# Editing a nanobody against a DUF6514 family protein

The target is a DUF6514 family protein from Eubacteriales, possibly a single domain of it. The binding site spans a group of strands, the loop that follows them and nearby helices, and mixes hydrophobic and charged side chains.

Target sequence: MQYLYRPNECQMTFQEAGARQVYGIDCYRRDRKDAPPVAQYRDVSIDRGEMDRLADRCNRGQLDPLQLEDVILDAIL

Starting nanobody (VHH): QVQLQESGGGSVQPGGSLTLSCAASGYTIRFRAMGWFRQAPGKENEGVAAIFGLKSDTTYADSVKGRFTISRDNAKDTVYLRMNSLKPEDTAIYYCASDGGGPSPTIEFDYWGQGTQVTVSS

Modelled complex:
């Protein structure tokens, strides 16, 4: 495996009481996990489980990160 | 160059409607949180509405819920704010803003348009 896919998490704060977690996916090189991701999508879904399952599929399928955007669009839309 | 350009502002009587548009150029808005903010004279900038995620989840300030609707057309890289039942209190400069994709663990609105004036005269 050349790449590692992991969910990411950011906070969306727009109103005083309206903080919301949003989830996305990162792709790292396995030999450079301490380096910045080679691909990153931060604002994909409010469903953590959906992003966890997507990351698992990307890892099992050894996805090339050049195809990541298309895979996200197919899986989430 | 990333640019956001608002349009559709103007003057309207109380109870009237306007639709604002925000055209993005230099980037694709599909994976960006997008928002509308407003600033009335002598007041601080206020978040009005935001749209985020691929399934277009939305959030609104309490003062505009039920009257304003944010939407987007990702194919045109354009965000809209449909404003109904306008009140004099809605008078402000309205700004379109976009998530800039920074490293912060929070979504931050880093890109801003120049603003468009909405005036609701009593």
């Amino acid at each position: 495996m050349q790449y590692l896919y992991r969910p990411n998490e950011c906070q969306m704060t727009f109103q005083e009481a309206g903080a919301r977690q949003v989830y996305g996916i990162d792709c790292y090189r396995r030999d450079r996990k301490d380096a910045p991701p080679v691909a990153q999508y931060r604002d994909v879904s409010i469903d953590r489980g959906e992003m966890d399952r997507l990351a698992d599929r990307c890892n099992r399928g050894q996805l090339d990160p050049l195809q990541l955007e298309d895979v996200i669009l197919d899986a989430i839309l | 160059q990333v640019q956001l350009q608002e349009s559709g502002g103007g003057s309207v009587q109380p109870g009237g409607s306007l639709t604002l548009s925000c055209a993005a150029s230099g980037y694709t808005i599909r994976f960006r949180a997008m928002g509308w903010f407003r600033q009335a004279p002598g007041k601080e900038n206020e978040g009005v509405a935001a749209i985020f995620g691929l399934k277009s989840d939305t959030t609104y300030a309490d003062s505009v819920k039920g009257r304003f609707t944010i939407s987007r057309d990702n194919a045109k890289d354009t965000v809209y704010l449909r404003m109904n039942s306008l009140k004099p209190e809605d008078t402000a400069i309205y700004y379109c803003a976009s998530d800039g994709g920074g490293p912060s663990p929070t979504i931050e609105f880093d890109y801003w348009g120049q603003g468009t004036q909405v005036t609701v005269s009593s």

Nothing here is measured: all structures and outcomes are computed. Numbering runs sequentially along each chain, without an antibody scheme. Every edit is in the binder, and each variant is made from, and compared with, the best design so far.

## 1. R30V and I107S

Binder Arg30, in CDR1, rests against target Leu73. Ile107, in CDR3, packs against target Cys10, Met12 and Val22 and pairs its backbone with Gln11. With R30V and I107S, the predicted affinity falls, and neither edit is kept.

Val30 only grazes target Asp43. Ser107 retains Cys10 and hydrogen-bonds to Arg42, but loses the other contacts. Reduced hydrophobic packing at either position may be responsible.

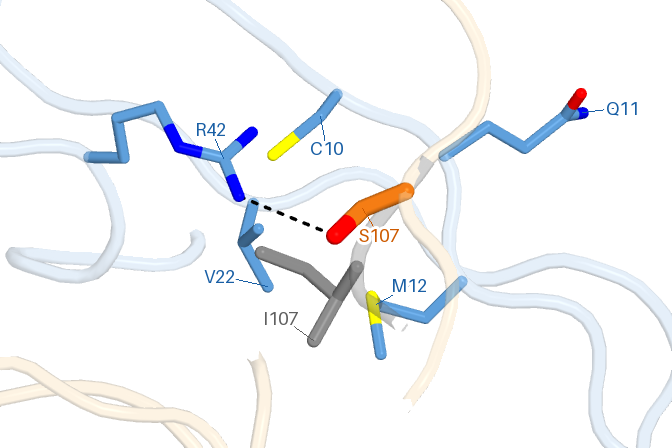
Close-up of I107S with target Cys10, Gln11, Met12, Val22 and Arg42, showing the old side chain in gray, the new one in orange and target residues in blue. Here and below, any dashes link polar atoms that lie close in one sampled model; only those that persist from model to model count as bonds in the text.

## 2. K55Y and S56G

In CDR2, Lys55 forms a salt bridge with target Glu50 and leans on Ile76, while Ser56 has no lasting contact. Together, these edits appear strongly to disfavor predicted binding and are discarded.

Tyr55 still meets Ile76 but offers Glu50 only a neutral hydrogen bond, and Gly56 contributes no steady contact. Binder Leu54 also loses target Leu77. The missing charge pair is a plausible cause, although glycine may loosen the loop too.

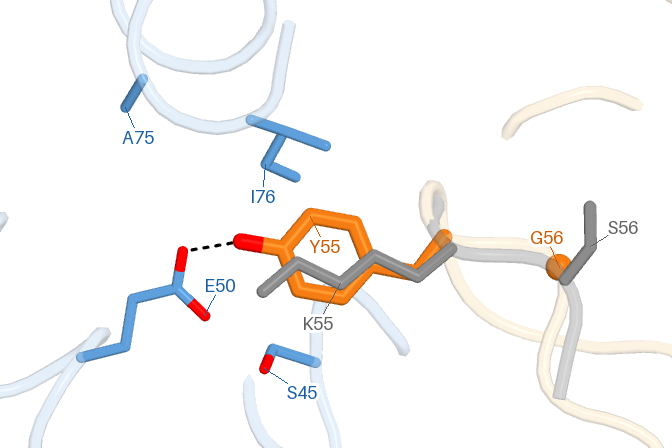
Close-up of K55Y and S56G with target Ser45, Glu50, Ala75 and Ile76.

## 3. F31E

Phe31, in CDR1, sits among target Tyr41, Val44, Glu69 and Ile72. Relative to the best design so far, F31E makes the predicted interaction much weaker and is rejected.

The variant cannot be placed reliably on the target. A carboxylate probably suits neither the hydrophobic surroundings nor the nearby negative charge of Glu69.

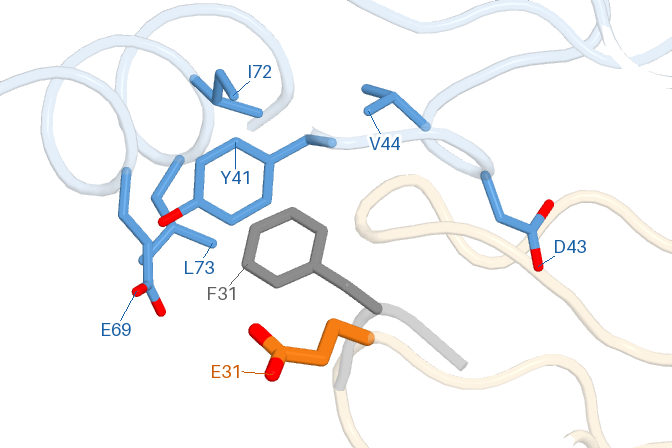
Close-up of F31E with target Tyr41, Val44, Glu69 and Ile72.

## 4. S104G

Ser104, in CDR3, makes a backbone hydrogen bond to target Arg42. With S104G, the predicted affinity rises, and the edit is carried forward.

Gly104 preserves that bond, and the backbone of binder Thr106 now also engages Arg42. Glycine's conformational freedom may help the loop settle around the arginine.

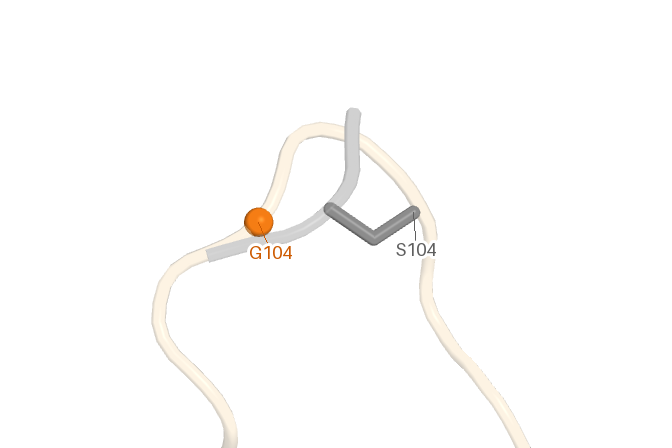
Close-up of S104G, with no target residue near enough to be drawn.

## 5. S56D and P105Y

Ser56 makes no steady contact, and Pro105, in CDR3, meets the target only through backbone pairing with Gln11. The pair of edits appears to favor predicted binding, and both are retained.

Tyr105 keeps the pairing, packs against target Asn8, Cys10 and Asp26, and hydrogen-bonds to Asp26 and Gln40, while binder Ile107 loses a contact with Arg42. Asp56 remains unengaged. The tyrosine's ring and hydroxyl offer a likely explanation, but the edits are not separated here.

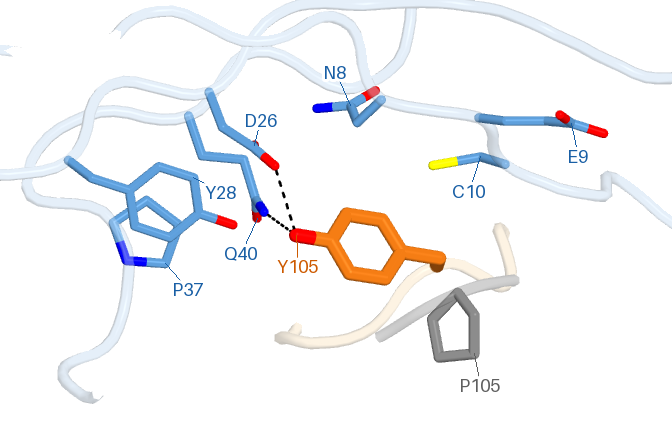
Close-up of P105Y with target Asn8, Cys10, Asp26 and Gln40.

## 6. G102S and I107Y

The backbone of Gly102, in CDR3, bonds to target Arg42. Ile107 now contacts target Cys10 and Met12, alongside its pairing with Gln11. These edits make the modelled interaction much weaker than in the best design so far, and are dropped.

Ser102 keeps its bond, and Tyr107 adds target Val22 and Asp43, including a hydrogen bond to the latter. However, binder Tyr105 loses its packing on Asn8 and Cys10. The added bulk may displace CDR3.

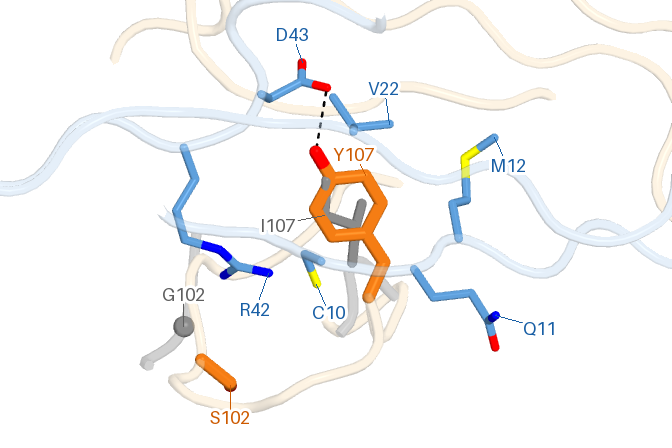
Close-up of I107Y and G102S with target Cys10, Met12, Val22, Arg42 and Asp43.

## 7. F52W and Y105I

Phe52, in CDR2, covers target Met12, Val22 and Ile46. Tyr105 reaches target Asn8, Cys10, Gln11, Asp26 and Gln40. With F52W and Y105I, the computed affinity falls, so neither is adopted.

Trp52 keeps the phenylalanine's partners and adds target Arg20, whereas Ile105 retains only the backbone pairing with Gln11. Losing the tyrosine's contacts is the more evident cost, though tryptophan may contribute.

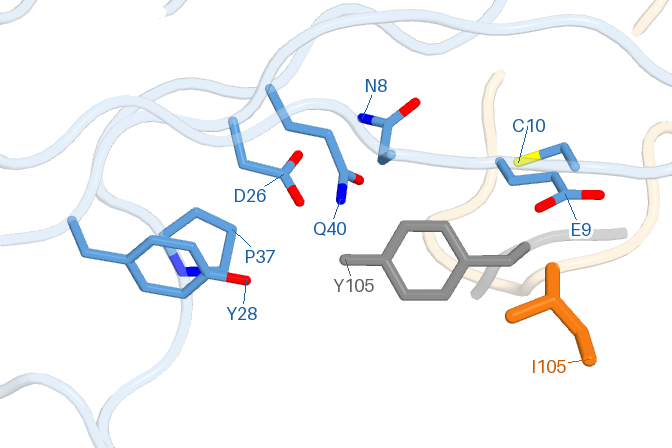
Close-up of Y105I with target Asn8, Cys10, Asp26 and Gln40.

## 8. L54Y and Y105N

Leu54, in CDR2, pairs its backbone with target Val44 and nestles against Val44, Leu73, Ile76 and Leu77. Tyr105 supplies packing and hydrogen bonds around target Asp26. In combination, the edits appear strongly to disfavor predicted binding and are set aside.

Tyr54 gains a hydrogen bond to target Glu50 but leaves Leu73 and Leu77, and binder Lys55 loses Ile76. Asn105 keeps only the pairing with target Gln11. Packing is lost in two regions, and both probably matter.

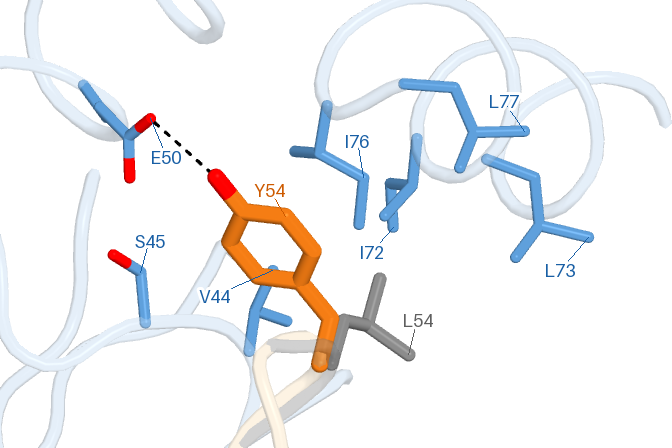
Close-up of L54Y with target Val44, Glu50, Leu73, Ile76 and Leu77.

## 9. F31L and T106Q

Phe31 contacts target Tyr41, Val44, Glu69 and Ile72, and the backbone of Thr106, in CDR3, bonds to Arg42. Compared with the best design so far, the edits make the predicted interaction much weaker and are not kept.

Gln106 preserves the bond, but Leu31 no longer reaches Val44 or Ile72. Alongside F31E, this suggests that the pocket needs a large ring as well as hydrophobicity, although T106Q could share the cost.

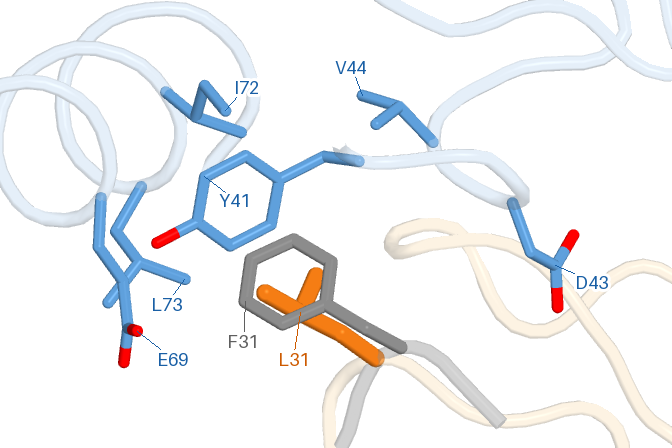
Close-up of F31L with target Tyr41, Val44, Glu69 and Ile72.

## 10. Y105D and I107A

Tyr105 and Ile107 both touch target Cys10 and pair with Gln11, extending toward Asp26 and Met12, respectively. With Y105D and I107A, the predicted affinity falls sharply, and both are discarded.

Ala107 keeps the isoleucine's partners, but Asp105 merely brushes the target. Target Arg42 loses its salt bridge with binder Asp99 and its bond to Thr106. Smaller side chains, and possibly repulsion between Asp105 and target Asp26, may unseat the loop.

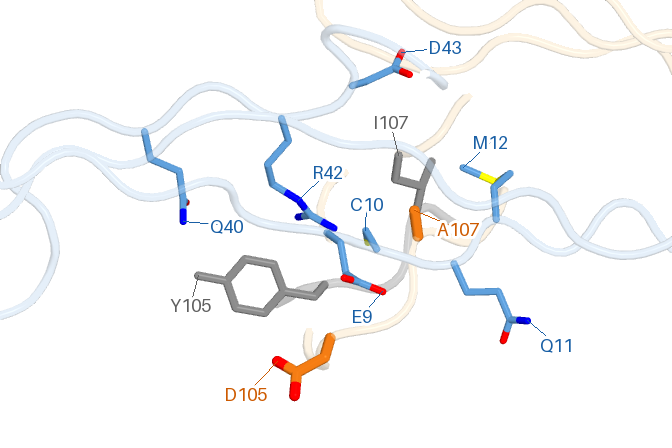
Close-up of Y105D and I107A with target Cys10, Gln11, Met12, Gln40 and Arg42.

## 11. F52Q and D99Y

Phe52 lies over target Met12, Val22 and Ile46, while Asp99, in CDR3, forms a salt bridge with Arg42. Taken together, the edits appear strongly to disfavor modelled binding and are rejected.

Gln52 hydrogen-bonds to target Asp43 but keeps only Met12 of its former partners. Tyr99 scarcely reaches Arg42, and binder Tyr105 loses its bonds to Asp26 and Gln40. Either the lost hydrophobic cover or the lost charge pair could account for this.

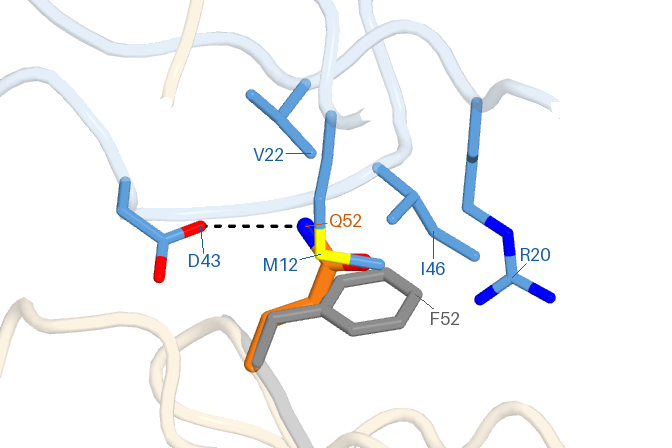
Close-up of F52Q with target Met12, Val22, Asp43 and Ile46.

## 12. D57M and G102E

Asp57, in CDR2, rests on target Ile46, and Gly102 bonds to Arg42 through its backbone. Relative to the best design so far, these edits make the predicted interaction weaker, and neither is retained.

Both contacts persist, with no salt bridge from Glu102. Binder Gly104 loses target Arg42, Tyr105 loses Gln40, and framework Gly47 loses Gln15. As with serine, a side chain at position 102 may disturb CDR3, though neither substitution is tested alone.

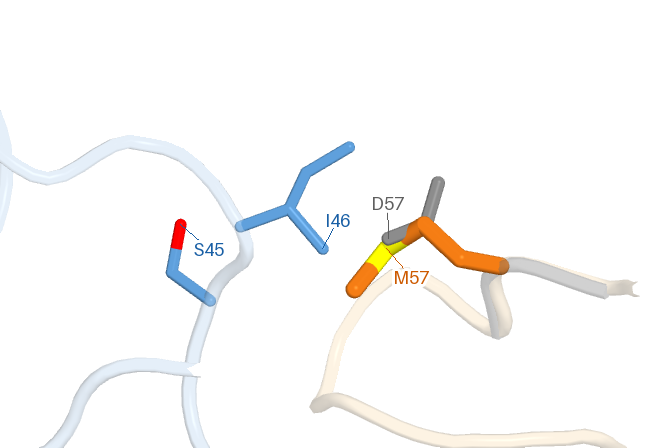
Close-up of D57M with target Ser45 and Ile46.

## 13. A33H

Ala33, in CDR1, makes a backbone hydrogen bond to target Asp43. With A33H, the computed affinity falls, and alanine stays.

His33 adds packing on target Met12 and a further bond to Asp43. Meanwhile, binder Phe109 loses target Met12 and Phe14, and Thr106 loses Arg42. The larger side chain seems to gain its contacts by crowding CDR3.

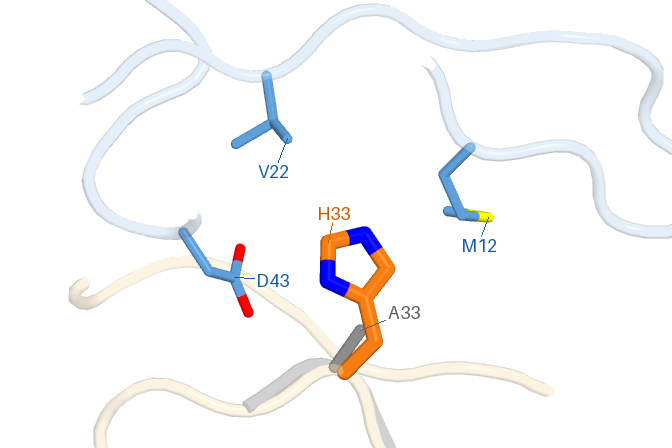
Close-up of A33H with target Met12, Val22 and Asp43.

## 14. D57M and Y105I

Asp57 touches target Ile46, and Tyr105 engages the surface around Cys10, Asp26 and Gln40. This combination appears to disfavor predicted binding and is dropped.

Met57 still touches Ile46, while Ile105 again keeps only its pairing with target Gln11. A second decline with Y105I supports a role for the tyrosine side chain, but D57M also appears in another unfavorable pair.

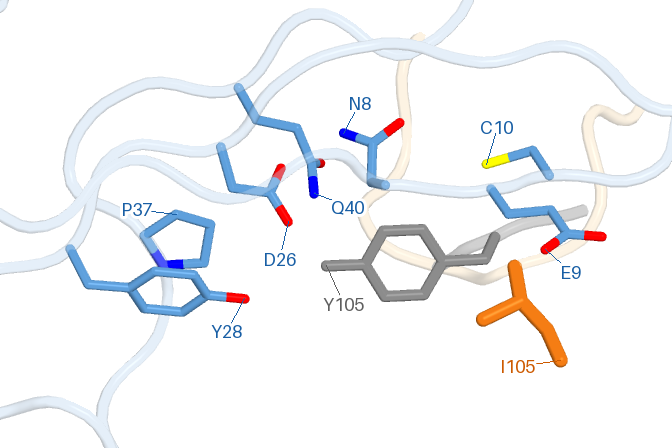
Close-up of Y105I with target Asn8, Cys10, Asp26 and Gln40.

## 15. I107E

Ile107 packs against target Cys10 and Met12 and pairs with the Gln11 backbone. Against the best design so far, I107E makes the predicted interaction much weaker and is not adopted.

Glu107 holds only Cys10, and binder Asp99 and Gly102 both release target Arg42. A charge on this hydrophobic patch probably disrupts the loop. Given the serine, tyrosine and alanine variants, the position seems to prefer a medium-sized nonpolar residue.

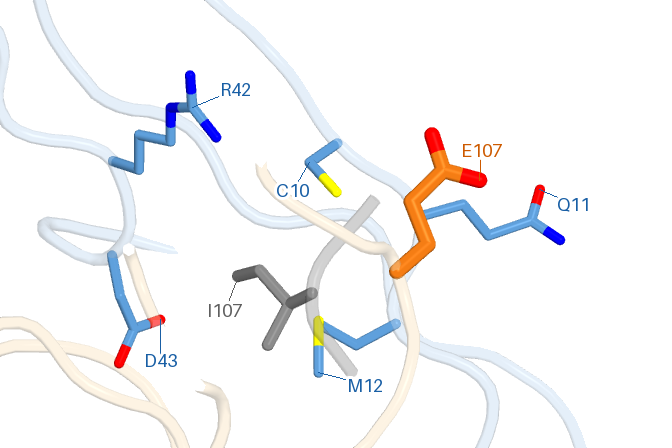
Close-up of I107E with target Cys10, Gln11, Met12 and Arg42.

## 16. A50V and K55R

In CDR2, Ala50 touches target Phe14, and Lys55 contacts Ile76 while forming a salt bridge with Glu50. With A50V and K55R, the predicted affinity rises, and both are carried forward.

Val50 adds target Met12, although binder Phe37 and Phe109 lose Phe14. Arg55 keeps the lysine's interactions and adds a hydrogen bond to the Ile76 backbone. Fuller packing, arginine's extra hydrogen-bond donors, or both may explain the gain.

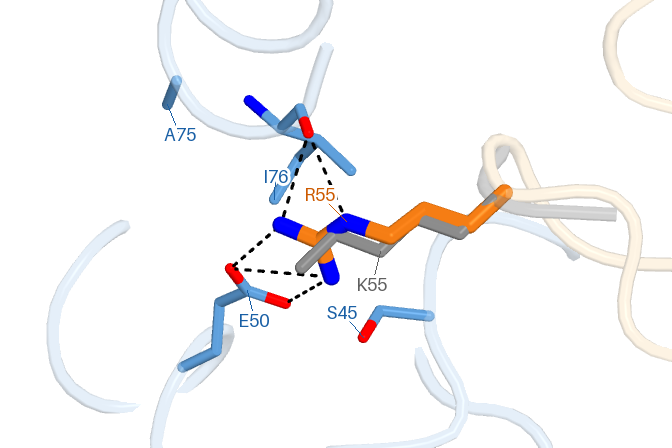
Close-up of K55R with target Ser45, Glu50, Ala75 and Ile76.

## 17. A33Q and R55L

Ala33 bonds through its backbone to target Asp43, and Arg55 engages Glu50 and Ile76. Jointly, the edits appear strongly to disfavor predicted binding and are discarded.

Leu55 only packs against Ile76. Gln33 reaches target Met12, which binder Val50 loses, and the salt bridge from binder Asp99 to Arg42 disappears. The result fits both crowding at position 33 and a preference for positive charge at 55.

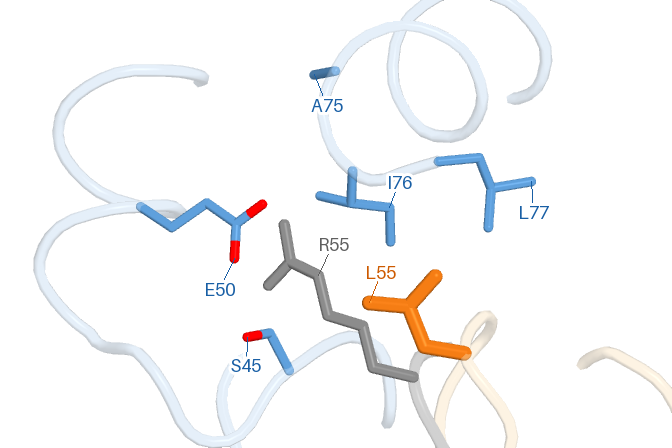
Close-up of R55L with target Glu50, Ile76 and Leu77.

## 18. T58G

Thr58, in CDR2, only grazes target Arg20. Relative to the best design so far, T58G makes the predicted interaction much weaker, and threonine stays.

Gly58 has no lasting contact, and binder Asp57 loses target Ile46, while Arg30 gains a salt bridge with target Glu69. These changes do not explain so large a drop. Threonine may help hold CDR2 in shape.

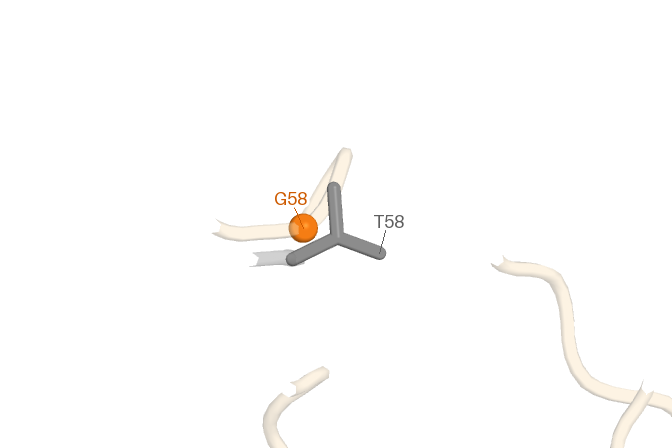
Close-up of T58G, with no target residue near enough to be drawn.

## The final design and what the target favors

The best design overall is variant 16, carrying A50V, K55R, S56D, S104G and P105Y. Its interface is modelled confidently, and its predicted binding is far better than that of the starting nanobody.

Final sequence: QVQLQESGGGSVQPGGSLTLSCAASGYTIRFRAMGWFRQAPGKENEGVAVIFGLRDDTTYADSVKGRFTISRDNAKDTVYLRMNSLKPEDTAIYYCASDGGGPGYTIEFDYWGQGTQVTVSS

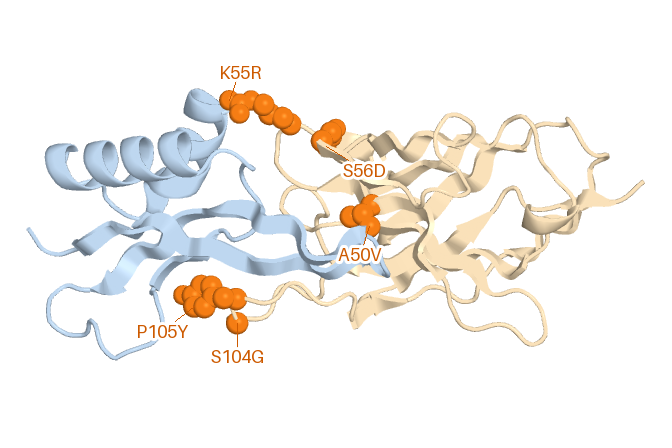
The final complex, with the target in pale blue, the binder in pale orange and side chains that differ from the start as orange spheres.

The predictions favor well-fitted hydrophobic side chains on the binder: Phe31 against target Tyr41, Val44 and Ile72, Leu54 against Val44, Leu73 and Ile76, and Phe52, Ile107 and possibly Val50 around Met12. They also favor a positive residue at binder position 55, facing target Glu50, and a tyrosine at 105, reaching Asp26 and Gln40. Target Arg42 appears best served by binder Asp99 and a CDR3 backbone with glycine at 102 and 104. Several of these preferences rest on paired edits and remain inferences.

The predictions argue against negative charge at binder positions 31 and 107, bulk at 33, glycine at 58, and new polar contacts made at the expense of existing packing.